The starting design was an 85-residue helical minibinder set against cytochrome c from Alphaproteobacteria. The structures and the effects on binding described here all came from computation, and none was measured experimentally.

Target sequence: MTTYKAIFSGLALLGLAACSDNFESADATNNAAVADGKILYNEHCASCHGEDLKGEPNWRVANEDGTLPAPPQDDSGHTWHHPDTLLFNYTKGGGASIAPEGFKSNMPGFKDTLSDSDIWATLSYIKSRWSIASQARQARMNKTP

Starting binder sequence: MSLLELFLEKMKEQLKKNNVEEAQDLVIDYFIEEKGITEEEYMKIIVELIEEEPELFKEFYNEFVSGKGVSLEEFRDHLYSIFQI

Folding the sequences together gives this model.
């Protein structure tokens, strides 16, 4: 905790800080979430999934060690085939949380790196990169809480 | 008809016109969009075929897939791609 943050007028900054972004859903129309999500995606996801969301070459074929390459996150992959709750839980818990016995996932869990709000922002960005058709199809899988 | 039997019938139908990757994507769309099967239920079908019905999986591969330039192991990997998220 740095002392220079205590120098600001606390009441004005406290008001803005008390209204911090707290994303609770994947929403491709939330510009703040998408902007934050793009930064987070490039920092934490793009090294495997590509800045262009195209994944690794030949991603459908397992490596020799039985792990599968990072898939595309755009329309060409399977990410949009899953409801938001699964996408959130998969990102937070990692690929091992749903992988069948017999092959290993290299997808890490982000629970200790990204807040829940950060995960929702990242998913909002990814969703914003889908075609309108894919967004509509995926939205039908989501149930109202 | 079981969901596994329906999957194999639809997969066979799509393989007549498509490579393995395209056939699977079309079958996923059919199950989720037209039949209203959840992706979780679809994922269970894949696990059932590969892990619980290995002889059926091998027979289907030999009859409908082996001529597509894809090994048995590669076909298994393509079916598991739904778990790549």
């Amino acid at each position: 905790m740095t002392t220079y943050k205590a120098i600001f007028s606390g009441l004005a900054l406290l008001g803005l800080a008390a209204c911090s972004d707290n994303f609770e859903s994947a929403d491709a129309t939330n510009n703040a979430a998408v902007a934050d999500g793009k930064i987070l995606y490039n920092e934490h996801c793009a090294s495997c999934h590509g800045e262009d969301l195209k994944g690794e070459p030949n991603w459908r074929v397992a490596n020799e060690d039985g792990t599968l390459p990072a898939p595309p996150q755009d329309d060409s992959g399977h990410t949009w085939h899953h409801p938001d709750t699964l996408l959130f839980n998969y990102t937070k818990g990692g690929g091992a949380s749903i992988a069948p016995e017999g092959f290993k996932s290299n997808m890490p869990g982000f629970k200790d790196t990204l807040s829940d709000s950060d995960i929702w922002a990242t998913l909002s960005y990814i969703k914003s990169r889908w075609s309108i058709a894919s967004q509509a199809r995926q939205a039908r899988m989501n149930k109202t809480p | 008809m079981s969901l596994l039997e329906l999957f194999l019938e639809k997969m066979k139908e799509q393989l007549k016109k498509n490579n393995v990757e395209e056939a699977q994507d079309l079958v996923i769309d059919y199950f989720i969009e037209e039949k209203g099967i959840t992706e979780e239920e679809y994922m269970k079908i894949i696990v059932e075929l590969i892990e619980e019905e290995p002889e059926l999986f091998k027979e289907f591969y030999n009859e409908f897939v082996s001529g597509k330039g894809v090994s048995l192991e590669e076909f298994r990997d393509h079916l598991y791609s739904i778990f790549q998220i």

The binder met the target with helices 2, 3 and 5 and a short C-terminal tail. Helix 2 presented an acidic face, pairing Glu21 and Asp25 with the target's Arg60, Asp29 with its Arg137, and Glu33 with its Arg137 and Arg140. Helix 3 lay against target His82, Pro83 and Pro100. Helix 5 and the tail reached the target loops carrying Trp59, Leu68 and Phe103, along with a cluster of target histidines, His78, His81 and His82.

## Variant 1: Glu21 to Asp

In binder helix 2, Glu21, which formed a salt bridge with target Arg60, was shortened to Asp. The change was predicted to be harmless, though no improvement. Asp kept both the salt bridge and the packing, suggesting that the flexible arginine could meet an acid of either length. The starting design remained the running best.

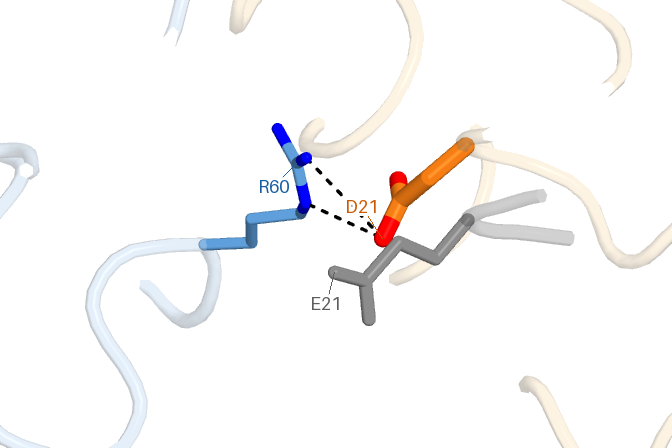
Binder Glu21 to Asp beside target Arg60, with the old side chain in gray, the new one in orange and the target's residues in blue. Dashes in these pictures mark polar contacts in a single prediction; the text counts only contacts that most of the models share.

## Variant 2: Glu52 to Asn

Glu52, in binder helix 3, had no steady contact with the target and was changed to Asn. Predicted affinity increased, and this became the running best. Asn found no steady partner either, so the contacts do not explain the gain.

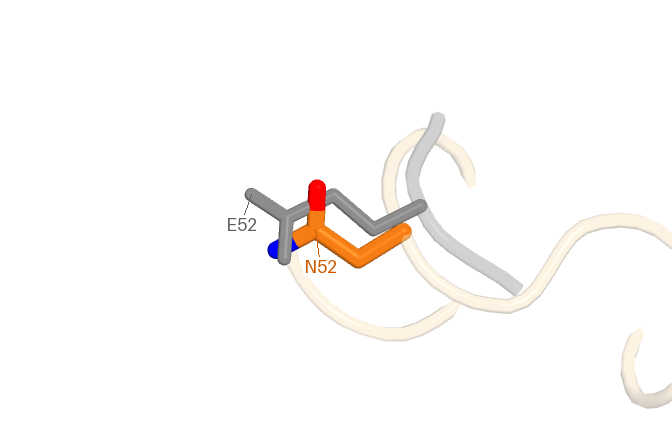
Binder Glu52 to Asn, with no target residue near enough to draw.

## Variant 3: Ile32 to Leu

Binder Ile32, resting against target Met141 from helix 2, became Leu. The modelled interaction got stronger. Leu kept Met141 and also reached target His81, although binder Met43 and Tyr80 lost touch with target His82 and Pro100, respectively. Leucine branches farther from the backbone than isoleucine, which probably helped it span both partners. Leu32 joined Asn52 in the running best.

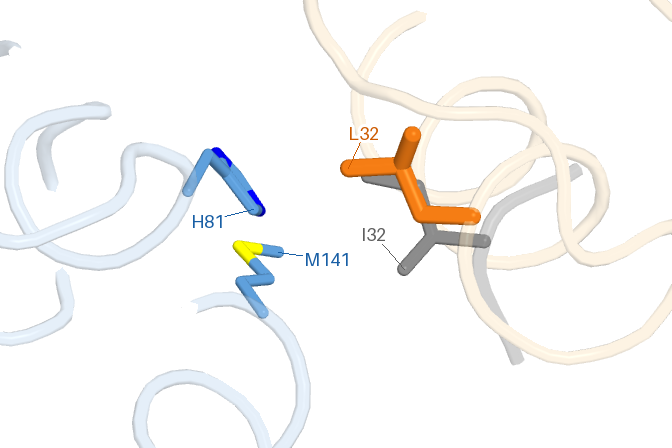
Binder Ile32 to Leu, with target His81 and Met141.

## Variant 4: Gln14 to Leu

Leu replaced Gln14, a residue in binder helix 1 with no lasting target contact. Predicted affinity stayed about the same. The leucine also stayed clear of the interface, so its hydrophobic surface presumably had nothing on the target to bury against. The change was not kept.

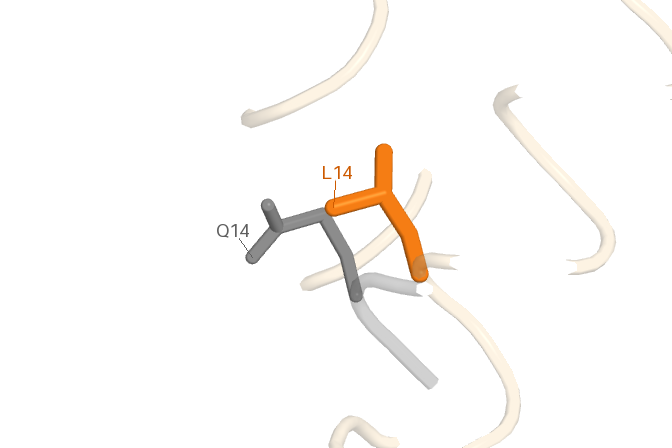
Binder Gln14 to Leu, with no target residue within drawing range.

## Variant 5: Leu32 to Val

The binder's Leu32, now touching target His81 and Met141, was trimmed to Val. This variant was expected to be a much weaker binder, and Leu stayed. Val held Met141 but fell short of His81. Isoleucine had missed that histidine too, so the position seemed to reward leucine's shape and reach over side chains that branch next to the backbone.

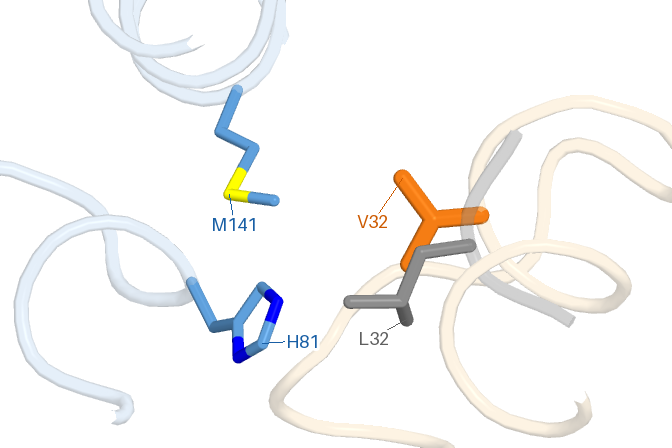
Binder Leu32 to Val, alongside target His81 and Met141.

## Variant 6: His78 to Glu

The binder's own His78, in helix 5, leaned on target Arg60 and was changed to Glu. This was predicted to be harmful and was dropped. Glu did form a salt bridge with Arg60, but along the same helix, contacts with target Val61 and Ala62 and a hydrogen bond to target Tyr90 were lost. With binder Glu21 and Asp25 already serving that arginine, another acid may have added too little to compensate.

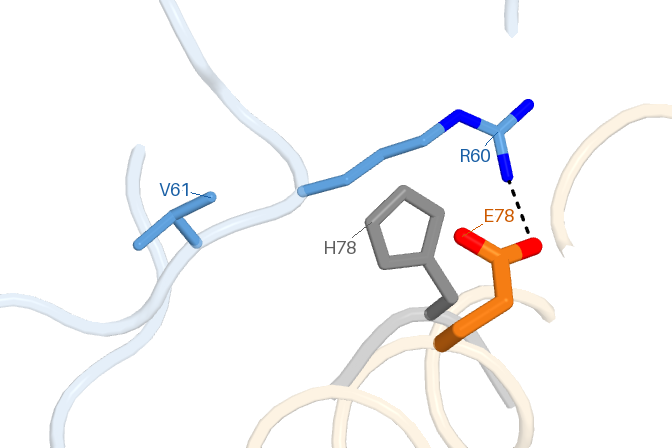
Binder His78 to Glu, near target Arg60 and Val61.

## Variant 7: Gln84 to Ile

In the binder's tail, Gln84 was changed to Ile. The glutamine had hydrogen-bonded to the backbone of target Trp59 and Pro69 while lying among target Trp59, Leu68, Pro71 and Phe103. Predicted affinity decreased, so Gln was retained. Ile preserved the packing partners but neither hydrogen bond, suggesting that this largely hydrophobic niche also needed a polar tip to satisfy its backbone groups.

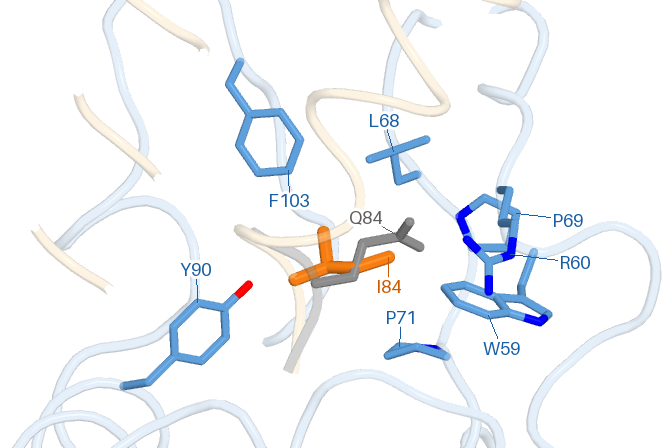
Binder Gln84 to Ile, among target residues including Trp59, Leu68, Pro69, Pro71 and Phe103.

## Variant 8: Asp77 to Val

Val replaced Asp77 of binder helix 5, which had hydrogen-bonded to the backbone of target Ala62 and nestled against that residue and target Leu68. The modelled interaction got much weaker, and the change was discarded. Val touched both residues and target Arg60 as well, but its side chain could not make the hydrogen bond. Binder Gln84 also lost its hold on target Trp59. The aspartate probably helped fix this whole target loop against the binder.

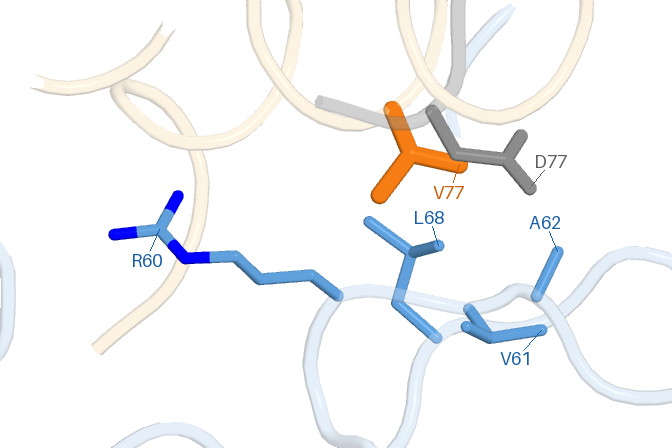
Binder Asp77 to Val, with target Arg60, Val61, Ala62 and Leu68.

## Variant 9: Ile82 to Leu

Binder Ile82, in helix 5, sat against target His78, His81 and His82, with a backbone hydrogen bond to the last. Changing it to Leu was expected to reduce affinity, and Ile stayed. Leu kept all those contacts, but neighbours suffered: binder Ser81 lost its hydrogen bond to target His78, and binder Glu74 and Gln84 lost packing against target Val61 and Trp59, respectively. The different branching may have shifted how the helix was seated.

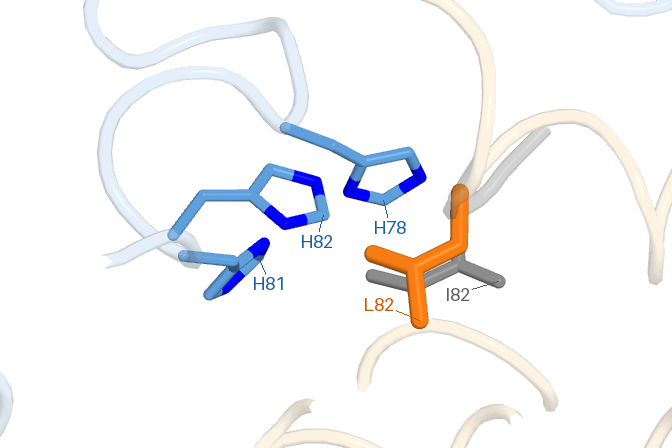
Binder Ile82 to Leu, against target His78, His81 and His82.

## Variant 10: Phe83 to Val

At the end of binder helix 5, Phe83 became Val. Its ring had lain against target Pro100 and Phe103, and its backbone had hydrogen-bonded to target Tyr90. Predicted affinity decreased sharply, leaving the running best unchanged. Val only grazed target His82, Tyr90 and Ile98, and the losses extended to the salt bridge between binder Asp25 and target Arg60. Valine was probably too small to replace the ring's broad contact.

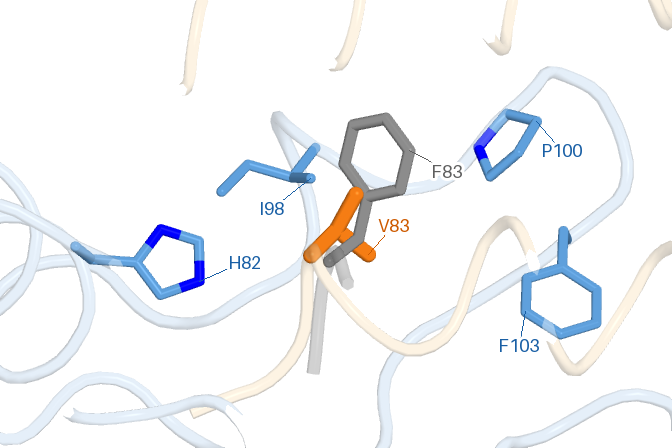
Binder Phe83 to Val, with target His82, Ile98, Pro100 and Phe103.

## Variant 11: Asp29 to Tyr

Asp29, the binder helix 2 residue salt-bridged to target Arg137, was changed to Tyr. The change was predicted to be very harmful and was not kept. Tyr lay against the arginine without pairing with its charge. Binder Glu33 also lost its bridge to that arginine, and binder Leu32 slipped off target His81, so the bulky ring seems to have disturbed the surrounding patch too.

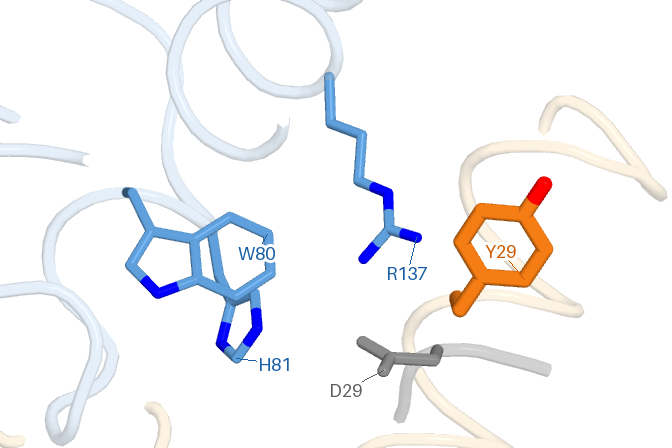
Binder Asp29 to Tyr, near target Trp80, His81 and Arg137.

## Variant 12: Asp77 to Phe

Binder Asp77, with its hydrogen bond to the backbone of target Ala62 and its contact with target Leu68, was this time changed to Phe. The result was expected to be a far weaker binder, and Asp stayed. The new residue could not be placed reliably, so its contacts are unknown. Like Val, however, Phe has no side-chain hydrogen-bond acceptor, which offers a tentative explanation for both outcomes.

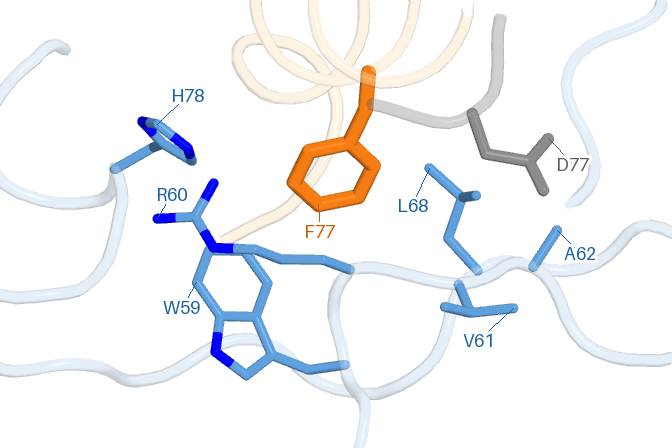
Binder Asp77 to Phe, with target Trp59, Arg60, Val61, Ala62, Leu68 and His78.

## Variant 13: Glu21 to Lys

Changing binder Glu21 to Lys reversed the charge of a salt-bridge partner of target Arg60. The modelled interaction got weaker, and Glu was retained. Lys still touched the arginine, but the salt bridge was gone. Since Asp had been tolerated here, negative charge appeared to matter more than side-chain length.

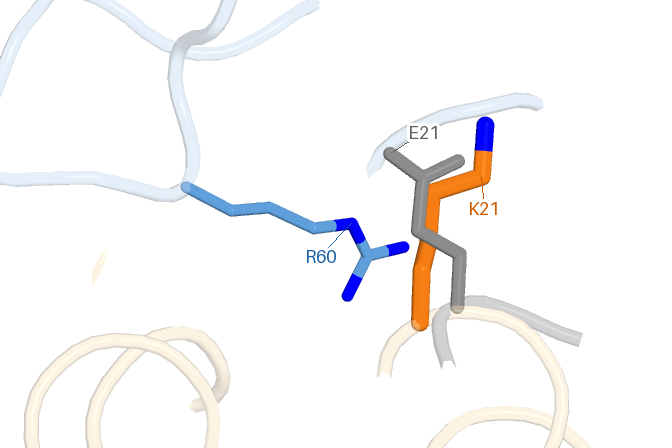
Binder Glu21 to Lys, beside target Arg60.

## Variant 14: Tyr80 to Phe

Tyr80, in binder helix 5, touched target Gly102 in the running best, and changing it to Phe removed only its hydroxyl. This was predicted to be harmless, but brought no clear gain and was not carried forward. The ring now rested on target Pro100 and Phe103 instead. The hydroxyl therefore seemed dispensable, with either ring able to lie along this loop.

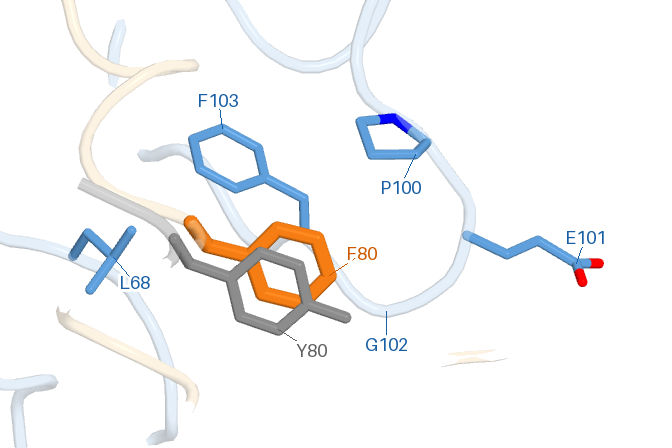
Binder Tyr80 to Phe, with target Leu68, Pro100, Glu101, Gly102 and Phe103.

## Variant 15: Gln84 to Tyr

Tyr replaced binder Gln84, the tail residue hydrogen-bonded to the backbone of target Trp59 and Pro69. The change was expected to reduce affinity greatly and was dropped. Tyr bonded to the backbone of target Leu68 and Lys104 instead and lost Trp59 altogether, while binder Leu32 parted from target His81. Together with the Ile result, this suggested that glutamine's particular fit mattered, and that neither packing alone nor other hydrogen bonds could replace it.

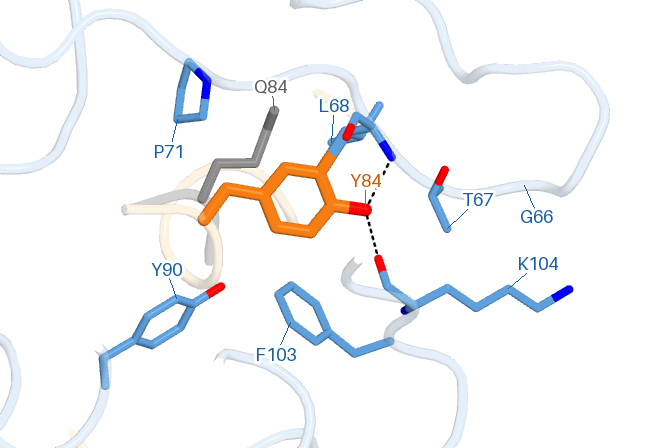
Binder Gln84 to Tyr, among target residues including Leu68, Pro71, Phe103 and Lys104.

## Variant 16: Glu39 to Ser

Glu39, in binder helix 3, lay against target His82 and Pro83 and was changed to Ser. Predicted affinity increased greatly, making this the running best. Ser gave up Pro83 but stayed against His82 and hydrogen-bonded to it. Binder Glu40 now reached target Leu86, and binder Ser81 gained contact with target Trp59 and a hydrogen bond to target Arg60. Exchanging a long acid that had no salt bridge to the target for a small hydroxyl probably let the surfaces settle closer.

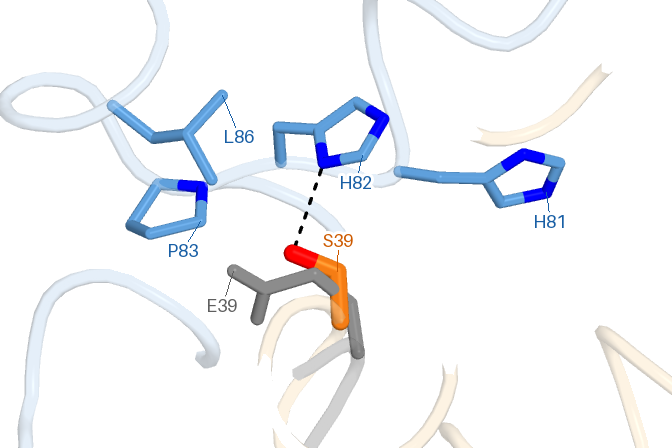
Binder Glu39 to Ser, with target His81, His82, Pro83 and Leu86.

## Variant 17: Glu74 to His

Binder Glu74, which touched target Val61 from helix 5, was changed to His. The modelled interaction was essentially unchanged, and Glu stayed. His made the same contact, suggesting that this nonpolar partner cared little about the side chain's charge.

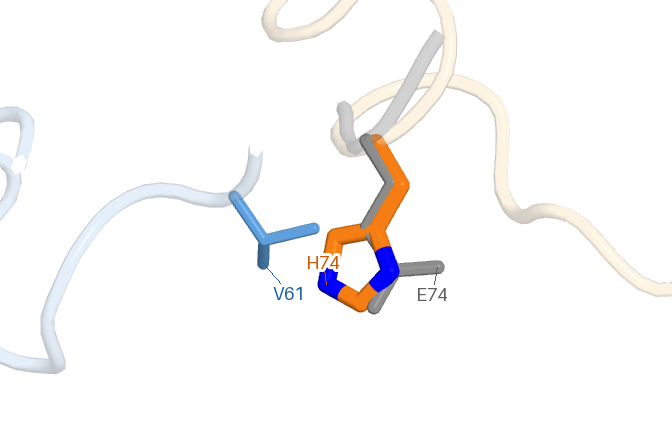
Binder Glu74 to His, beside target Val61.

## The final design and what the target wants

The overall best was variant 16, which carried Glu52 to Asn, Ile32 to Leu and Glu39 to Ser. It was expected to be a much stronger binder than the starting design, and its interface was modelled with confidence.

Final binder sequence: MSLLELFLEKMKEQLKKNNVEEAQDLVIDYFLEEKGITSEEYMKIIVELIENEPELFKEFYNEFVSGKGVSLEEFRDHLYSIFQI

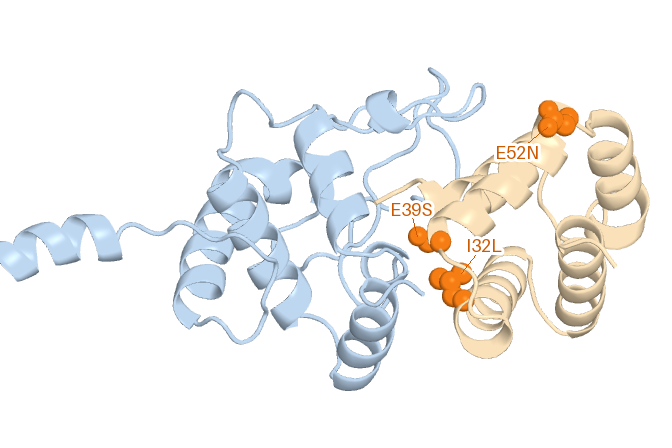
The whole final complex, with the target in pale blue, the binder in pale orange and the side chains that differ from the start as orange spheres.

Along binder helix 2, the predictions favored acids facing the target's arginines: Glu or Asp at position 21 for Arg60, and Asp at 29 for Arg137. Around the target's histidines they favored closely matched shapes, with the binder's Leu32 spanning target His81 and Met141, its small Ser39 hydrogen-bonding to target His82, and its Ile82 seated against the cluster. At the target's loops they favored binder Asp77 and Gln84 as hydrogen-bond partners for the backbone, and the ring of binder Phe83 against target Pro100 and Phe103. Binder positions 14, 74 and 80 each tolerated the one alternative tried, and Asn was preferred at 52 for no visible reason.

The predictions disfavored a positive charge at binder position 21, valine at 32 or 83, leucine at 82, and hydrophobic or aromatic replacements for the polar residues at 29, 77 and 84. A new salt bridge or extra packing was not enough on its own, and the favored changes left the binder's hydrogen bonds to the target backbone in place.